# Side-chain swaps in a nanobody against Arabidopsis ORC2

The target was origin of replication complex subunit 2 (ORC2) from Arabidopsis thaliana.

Target sequence: MEDIENIEEDEYGFSRNYFLAKELGGASKRSAHKLSDIHIVDEQELRETASTIEMKHSKEISELMSDYKTMYSKWVFELRCGFGLLMYGFGSKKALVEDFASASLTDYSVVVINGYLPSVNLKQVLLALAELLSELLKCKRKSSGSLSKGQETFPSRSMDDILSFLHGPQSGDKDCFICVVVHNIDGPALRDPESQQTLARLSSCSHIRLVASIDHVNAPLLWDKKMVHKQFNWLWHHVPTFAPYNVEGVFFPLVLAQGSTAQTAKTAAIVLQSLTPNGQNVFKILAEYQLSHPDEDGMPTDDLYSASRERFFVSSQVTLNSHLTEFKDHELVKTKRNSDGQECLNIPLTSDAIRQLLLDLNQ

Starting nanobody, numbered sequentially along the chain: QVQLQESGGGLVQPGGSLRLSCAASGFTFSYYAMYWVRQAPEKGLEWVSTISTGGRSTYYKDSVKGRFTVSRDNAKNTLYLQMNSLKPEDAAQYYCARGEPGFYILTKAPSYMDVRGQGTQVTVSS

The two are predicted to dock like this:
């Protein structure tokens, strides 16, 4: 038995966790509303709430947009270094990403994929990219003799053949790439495994860089470990805009509505598996309490501390609070006060989802 | 039925200005990136400009950059091309084209453009 992926939370995921903490720290200075405070009950209700937030805080939102513009040069640098950029946060990111592309990617070919649509012809995207790459490489080859008229060489080829062509040519110029902007890489056109594999293989091409947005809390479930660490190579950017989903929302309901029991539990399990074993055990205590007490609004925080200390999962209140902060940051746990004024902790999942989550964690 | 109708062409002197319009109907205009293309006599279609679905991103062929401005009004389903400092080589039949709804190329027109109108003639007399 070898658990090299489970080598303590010294965190083979260090760079991911570091970027998430950095982005969350930056974003927390700007947000008047935590995303966890917005309950997804009804798509129309959420859209109305987002519009109300924008109306009340228009000056603060304009300042946020200006702050994001100061980040554009960093984002270009990250693309040049070979990272993919993943934009997340409440509100439509379409305008922000388009502004970034028009302001900072003017020297590059840019292809835009609208993942929020019901379908996208990925073969046509790959064909367009192959044509653009051929033109790019012709301009970089000094020994290329006469350039005959460019000809389409791929229209009858399989997607695998086109991807192989995109991987084949290499240039030593690391600033020589085509940028692919994917609005809602988690959208209905793209969420199937085959599309995600295609996008991951595309992202691993040396002359391709991705800038993508997500709105589904379950978006990380689209990717396995290889896709995340070796192909997409995401840098995660928290960029709440509070902008209405005027285009995306016609096709793509906001994801904060609950998913299926199994899918919701699977998302939570993935997050929990990235935490320490003691953190997971603290969460299990809360989950088991909540299943045993369905009529209560959650577990008092003092009771969780006592139970966790008795089992040696925490040594101090400071340690427990660290775990609770992590749970809240991932929206795994919410707080509220009971009728006695005590702080209580609640997992915002159905009892069936919590049971599935515990099954997944005990394996 | 999808329709694109170009207008605003005419005869101008070198250095003059024209404003082309493209009226769109029969489809949801705001879902499509739009293009301006032009065709001189006995030449193929030449890409001139691209504008994103929301109108925030614009791209131009190098020879017209700084002189031409593309814009759109999604409430009026209309695409515009403001052409300043016109040169004799700008004389052509100008067409608007819509892209595909699922993806588009901002920096040039893709092979699959939907050109539907009769175009509008721009003539620059010396």
């Amino acid at each position: 038995m070898e658990d090299i992926e489970n080598i303590e939370e010294d965190e083979y995921g260090f760079s991911r966790n570091y970027f998430l903490a950095k982005e969350l720290g930056g974003a927390s200075k700007r947000s008047a509303h935590k995303l966890s405070d917005i309950h997804i009950v009804d798509e129309q209700e959420l859209r109305e709430t987002a519009s109300t937030i924008e109306m009340k805080h228009s000056k603060e939102i304009s300042e946020l947009m200006s702050d994001y513009k100061t980040m554009y040069s960093k984002w270009v640098f990250e693309l040049r270094c070979g990272f993919g950029l993943l934009m997340y946060g409440f509100g439509s990111k379409k305008a922000l990403v388009e502004d970034f592309a028009s302001a900072s990617l003017t020297d590059y070919s840019v292809v835009v994929i609208n993942g929020y649509l019901p379908s996208v012809n990925l073969k046509q995207v790959l064909l367009a990219l192959a044509e653009l790459l051929s033109e790019l490489l012709k301009c970089k080859r000094k020994s290329s003799g006469s350039l005959s008229k460019g000809q389409e060489t791929f229209p009858s080829r399989s997607m695998d053949d086109i991807l192989s062509f995109l991987h084949g040519p290499q240039s030593g110029d690391k600033d020589c790439f085509i940028c692919v902007v994917v609005h809602n890489i988690d959208g209905p056109a793209l969420r199937d495994p085959e599309s995600q594999q295609t996008l991951a293989r595309l992202s691993s091409c040396s002359h391709i860089r991705l800038v993508a947005s997500i709105d589904h809390v379950n978006a990380p479930l689209l990717w396995d470990k290889k896709m995340v660490h070796k192909q997409f190579n995401w840098l995660w950017h928290h960029v709440p805009t509070f902008a209405p989903y005027n285009v995306e929302g016609v096709f793509f309901p906001l994801v904060l509505a609950q998913g299926s029991t199994a899918q919701t539990a699977k998302t939570a399990a993935i997050v929990l598996q990235s935490l320490t074993p003691n953190g997971q055990n603290v969460f299990k205590i809360l989950a088991e309490y909540q299943l045993s007490h369905p009529d209560e609004d959650g577990m008092p925080t003092d009771d969780l501390y006592s139970a966790s200390r008795e089992r040696f999962f925490v040594s101090s209140q400071v340690t427990l609070n660290s775990h609770l902060t992590e749970f809240k940051d991932h929206e795994l746990v919410k707080t509220k006060r009971n009728s006695d004024g005590q702080e209580c902790l609640n997992i915002p999942l159905t009892s069936d989802a919590i049971r599935q989550l515990l099954l997944d964690l005990n394996q | 039925q999808v329709q694109l109708q170009e207008s605003g062409g005419g005869l101008v002197q070198p250095g003059g200005s024209l404003r082309l319009s493209c009226a769109a109907s029969g489809f949801t205009f705001s879902y499509y990136a739009m293009y301006w293309v032009r065709q001189a006599p006995e030449k193929g279609l030449e890409w001139v400009s691209t504008i994103s679905t929301g109108g925030r991103s614009t791209y131009y062929k190098d020879s017209v950059k700084g002189r031409f401005t593309v814009s759109r009004d999604n409430a009026k389903n209309t695409l515009y091309l403001q052409m300043n400092s016109l040169k004799p080589e700008d004389a052509a039949q100008y067409y608007c084209a819509r892209g595909e709804p699922g993806f588009y190329i901002l920096t040039k027109a893709p092979s699959y453009m939907d050109v539907r109108g009769q175009g509008t003639q721009v003539t620059v007399s010396s």

All structures and binding outcomes described here were predicted by computation, and none was measured.

## Y31→L + R56→G + S57→V

The candidate carrying Y31→L + R56→G + S57→V ranked worse than the starting nanobody, which remained the parent sequence. In CDR1, tyrosine had rested against target V247 and F251, whereas leucine reached only F251. In CDR2, glycine gave up arginine's contact with target A95, and valine replaced serine's hydrogen bond to the target E98 backbone with simple packing. Any of these losses could have contributed.

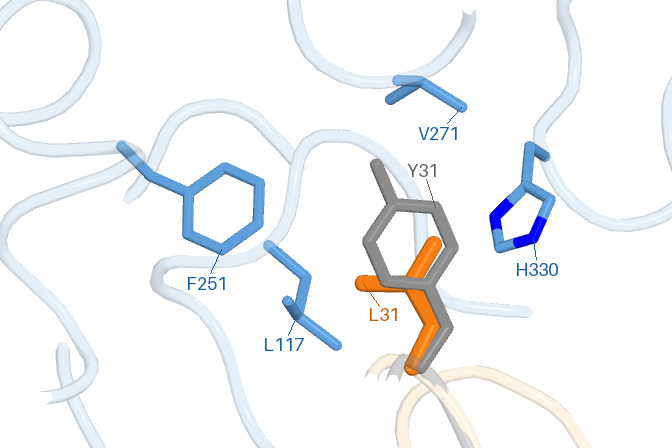
Y31→L near target L117, F251, V271 and H330, with the old side chain gray, the new one orange and target residues blue. Throughout, dashed lines are the polar contacts of just the one model drawn; only those that persist from model to model count as bonds in the text.

## Y31→L + S52→N + R56→G + S57→V + Y112→W

Combining Y31→L + S52→N + R56→G + S57→V + Y112→W gave a slight predicted gain and a new parent sequence. In CDR2, asparagine hydrogen-bonded to target E98, which the shorter serine had only grazed. In CDR3, tryptophan lay against target helix residues L127 and A128, where tyrosine had made no lasting contact. The pose also shifted. Together, these two additions apparently outweighed the three swaps already tried, although their separate shares were unresolved.

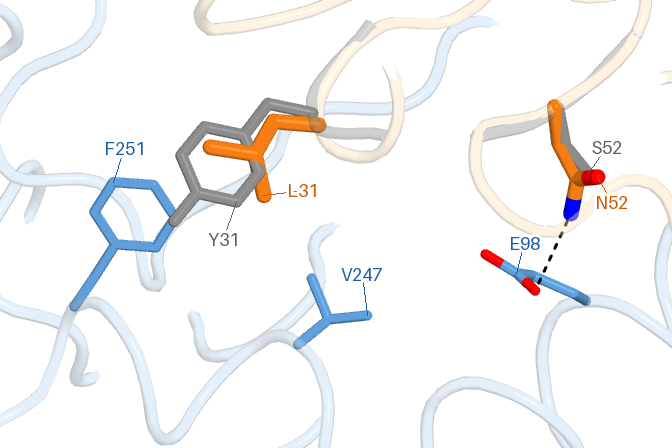
Y31→L and S52→N, with target E98, V247 and F251.

## N52→S + V57→I

With N52→S + V57→I, the nanobody slightly underperformed in silico, and neither swap was kept. Serine lost the hydrogen bond to target E98, while isoleucine leaned on that residue as valine had. The missing bond was a plausible cause, though the pose moved too.

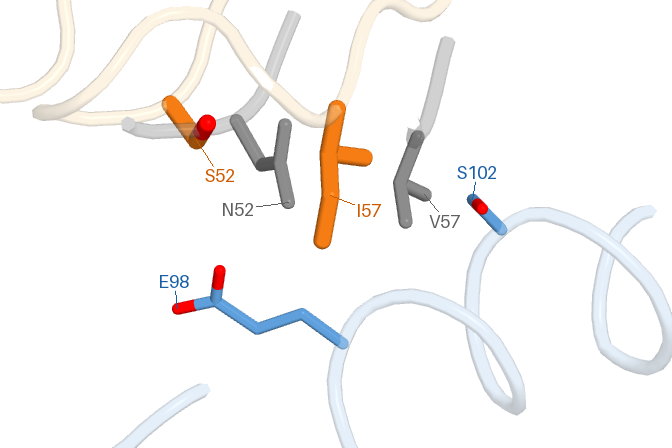
V57→I and N52→S beside target E98 and S102.

## N52→S + L106→M

The pair N52→S + L106→M ranked about level with the parent sequence and was not adopted. The bond to target E98 disappeared again. In CDR3, methionine preserved the backbone pairing with target V110 and reached farther, to target A101, which may have offset a small loss.

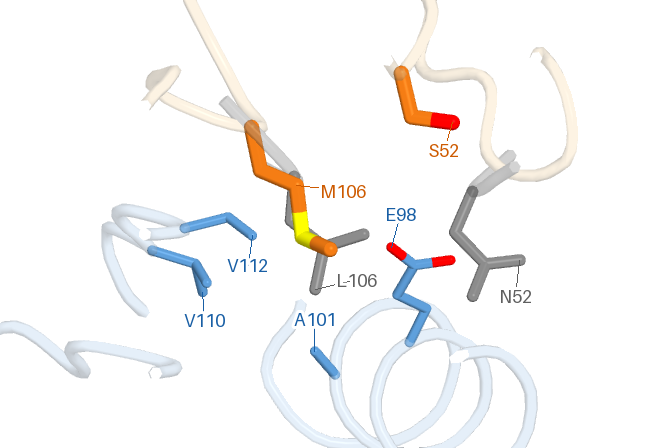
L106→M and N52→S, with target E98, A101, V110 and V112.

## Y35→W + N52→S

Y35→W + N52→S was predicted to diminish binding and was dropped. Neither aromatic residue at CDR1 position 35 touched the target consistently. Serine only brushed target E98, and in the altered pose binder I105 left target A128. The larger ring may have acted indirectly, by disturbing the nanobody's own loops.

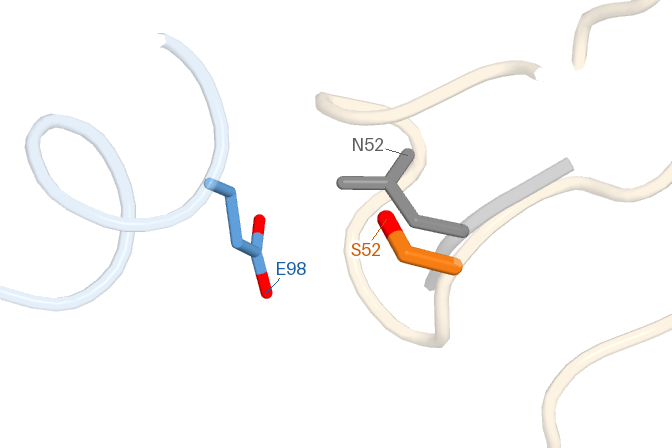
N52→S next to target E98.

## A33→T + N52→S

A large predicted loss followed A33→T + N52→S, so the parent sequence stood. CDR1 position 33 had no stable target contact before or after, and position 52 lost its bond to target E98. The nanobody settled differently, gaining hydrogen bonds elsewhere while its I105 lost target V111 and A128. Because other candidates with S52 had fared better, the branched threonine was the likelier culprit.

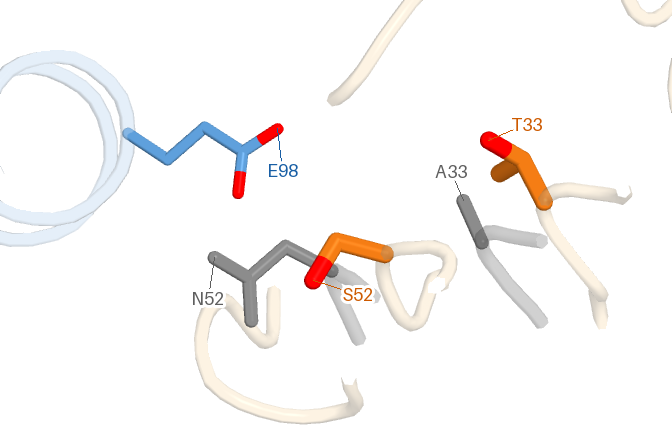
N52→S and A33→T, with target E98.

## Y59→Q + G102→H

Y59→Q + G102→H outperformed the parent sequence in silico and replaced it. In CDR3, histidine retained glycine's backbone bond with target N114. It also nestled against target V120, N121 and Q124, hydrogen-bonding to Q124 and the N121 backbone. In CDR2, glutamine scarcely reached target T106, on which tyrosine had rested. The histidine contacts were conspicuous, but the paired swaps could not establish that they caused the gain.

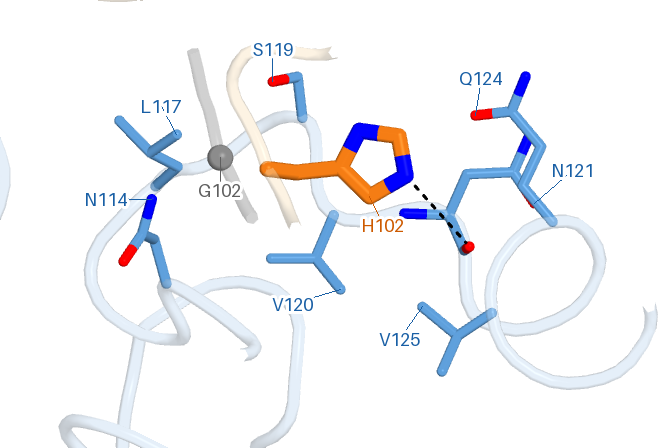
G102→H among target N114, V120, N121 and Q124.

## N52→R + Q59→Y + H102→G

The candidate with N52→R + Q59→Y + H102→G ranked far worse and was discarded. Its placement on the target was too uncertain for contacts to be read. Two swaps merely restored the previous parent sequence, so suspicion fell on arginine. Although its charge complemented target E98, it may have been too long for the space.

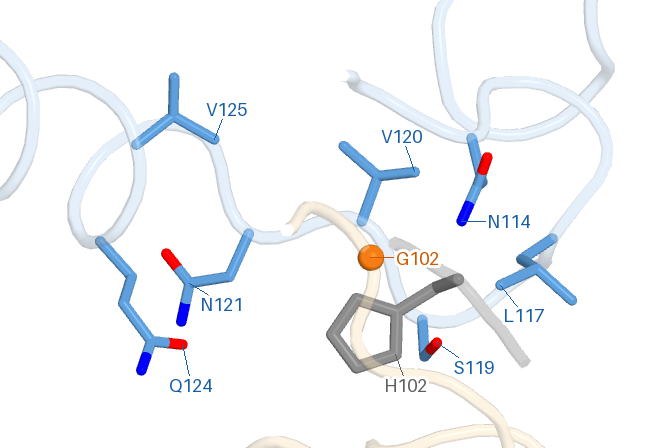
H102→G, with target N114, L117, S119 and V120.

## H102→G

Alone, H102→G left predicted binding essentially unchanged, and the parent sequence kept histidine. Glycine lost the contacts with target V120, N121 and Q124 but held the backbone bond to N114, while contacts appeared elsewhere, including binder I105 with target A128. The histidine side chain thus seemed dispensable despite its extensive interactions.

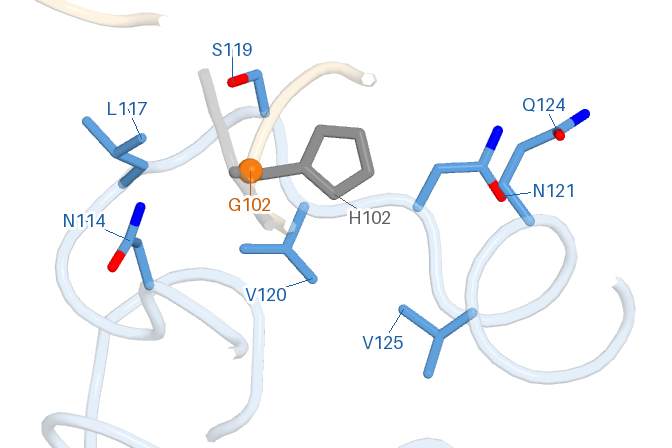
H102→G beside target N114, V120, N121 and Q124.

## T53→E + H102→G + L106→M

T53→E + H102→G + L106→M was computed to be favorable and became the parent sequence. In CDR2, threonine had only skimmed target K94, whereas glutamate hydrogen-bonded to target N114, despite lying near the like-charged target E98. Glycine again preserved the backbone bond to N114. Methionine added packing against target A101 and S102, and binder W112 gained contact with target E131. Since H102→G had been neutral alone, the new polar bond or the wider packing may have supplied the gain.

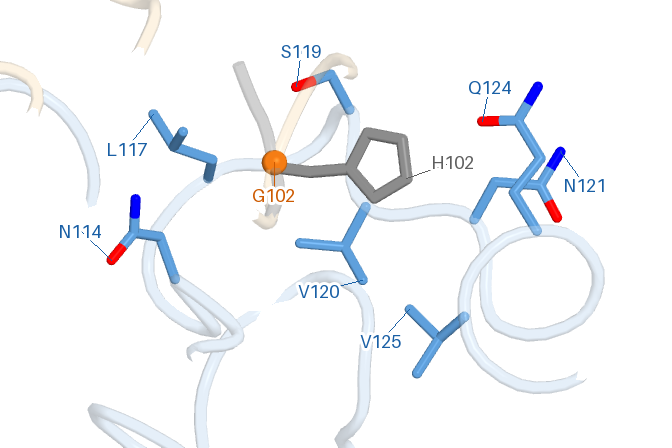
H102→G, with target N114, N121, Q124 and V125.

## S111→Y

S111→Y made no appreciable difference in silico and was not retained. This CDR3 serine had hydrogen-bonded to target E131. Tyrosine bonded to E131 through its backbone, lay against target E131, E135 and L147, and formed a hydrogen bond to E135. The contacts did not explain why this broader footprint brought no benefit.

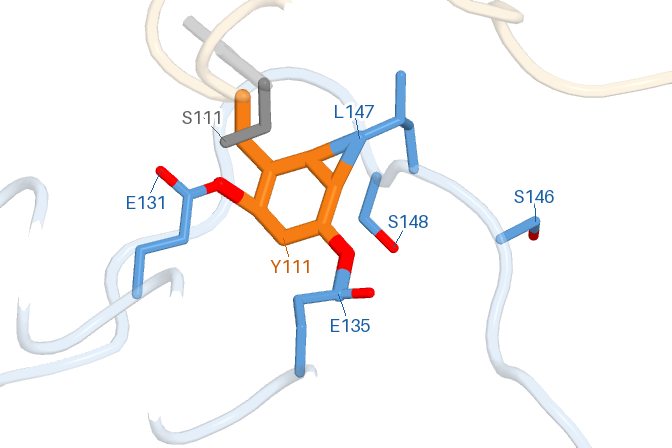
S111→Y near target E131, E135 and L147.

## M106→E

M106→E ranked about the same as the parent sequence, so methionine stayed. Glutamate gave up target A101 and S102 and lay along target V110 and V112, with the backbone bond to V110 intact. Elsewhere, binder E53 gained a bond to target Y116 and binder L31 lost target F251. Tolerance of a charge suggested that the backbone mattered more here than the side chain.

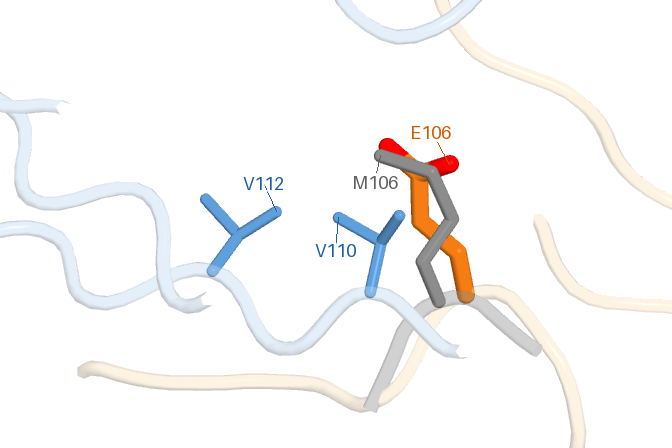
M106→E alongside target V110 and V112.

## N52→S + Q59→Y + M106→L

Neither a predicted gain nor a loss came from N52→S + Q59→Y + M106→L, and the parent sequence was unchanged. Serine lost target E98, tyrosine traded glutamine's bond to the target S102 backbone for one to the T106 backbone, and leucine kept only target V110. The candidate held its rank without methionine, pointing indirectly to binder E53 as a source of the earlier gain.

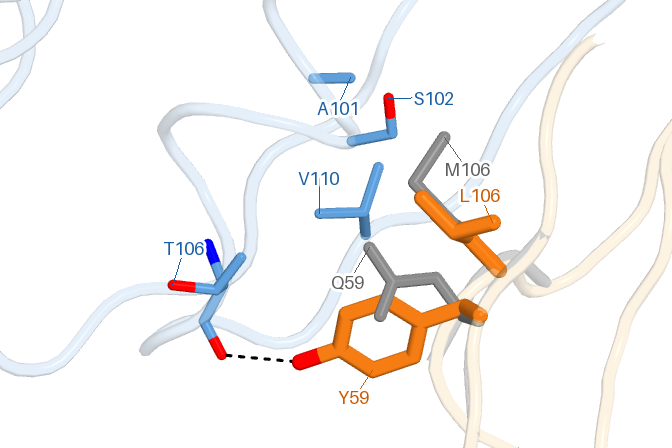
M106→L and Q59→Y, with target A101, S102, T106 and V110.

## N52→S + Q59→Y + K61→A

N52→S + Q59→Y + K61→A was computed to be roughly neutral and was not carried forward. The bond to target E98 vanished, and tyrosine again bonded to the target T106 backbone in place of S102. Framework position 61 made no persistent target contact as lysine or alanine. In this background, binder N52 and Q59 appeared replaceable.

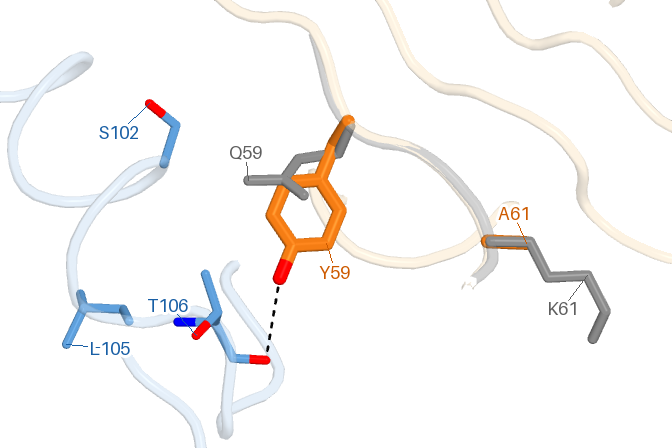
Q59→Y and K61→A, with target S102, L105 and T106.

## The resulting nanobody and what the predictions favor

The best design carried Y31→L + S52→N + T53→E + R56→G + S57→V + Y59→Q + L106→M + Y112→W. It ranked far better than the starting nanobody, and its interface was predicted with confidence.

Final sequence: QVQLQESGGGLVQPGGSLRLSCAASGFTFSLYAMYWVRQAPEKGLEWVSTINEGGGVTQYKDSVKGRFTVSRDNAKNTLYLQMNSLKPEDAAQYYCARGEPGFYIMTKAPSWMDVRGQGTQVTVSS

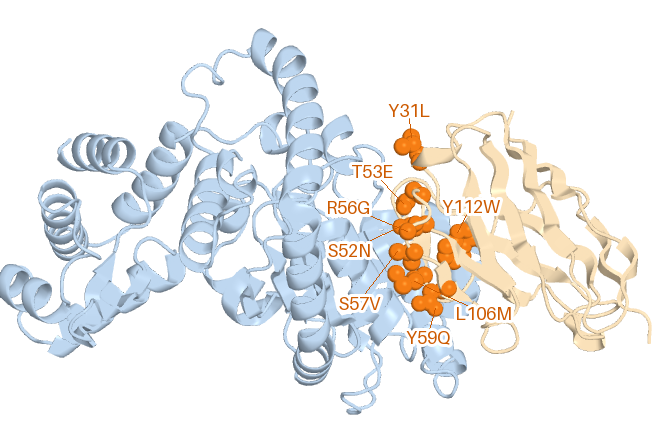
The whole final complex, with the target pale blue, the binder pale orange and side chains that differ from the start as orange spheres.

The predictions favored a CDR3 whose backbone paired, at positions 102, 104 and 106, with target strand residues N114, V112 and V110. Hydrophobic side chains flanked this pairing: binder F103 against target I113, Q124, V125 and A128, Y104 against target V112, and I105 against target L132. Binder K108 formed a salt bridge with target E135. These four binder residues were never swapped, so their importance was inferred from contacts alone.

Around that core, the favored combinations placed asparagine at binder position 52 to bond with target E98, glutamate at 53 to bond with target N114, and tryptophan at 112 to cover the target helix near A128. None was tested alone. Binder positions 59, 102, 106 and 111 accepted quite different side chains, and extra contacts there did not reliably improve predicted binding.

The predictions disfavored combinations with arginine at binder position 52 or added bulk at 33 or 35, as well as the swaps at 31, 56 and 57 when made without those at 52 and 112.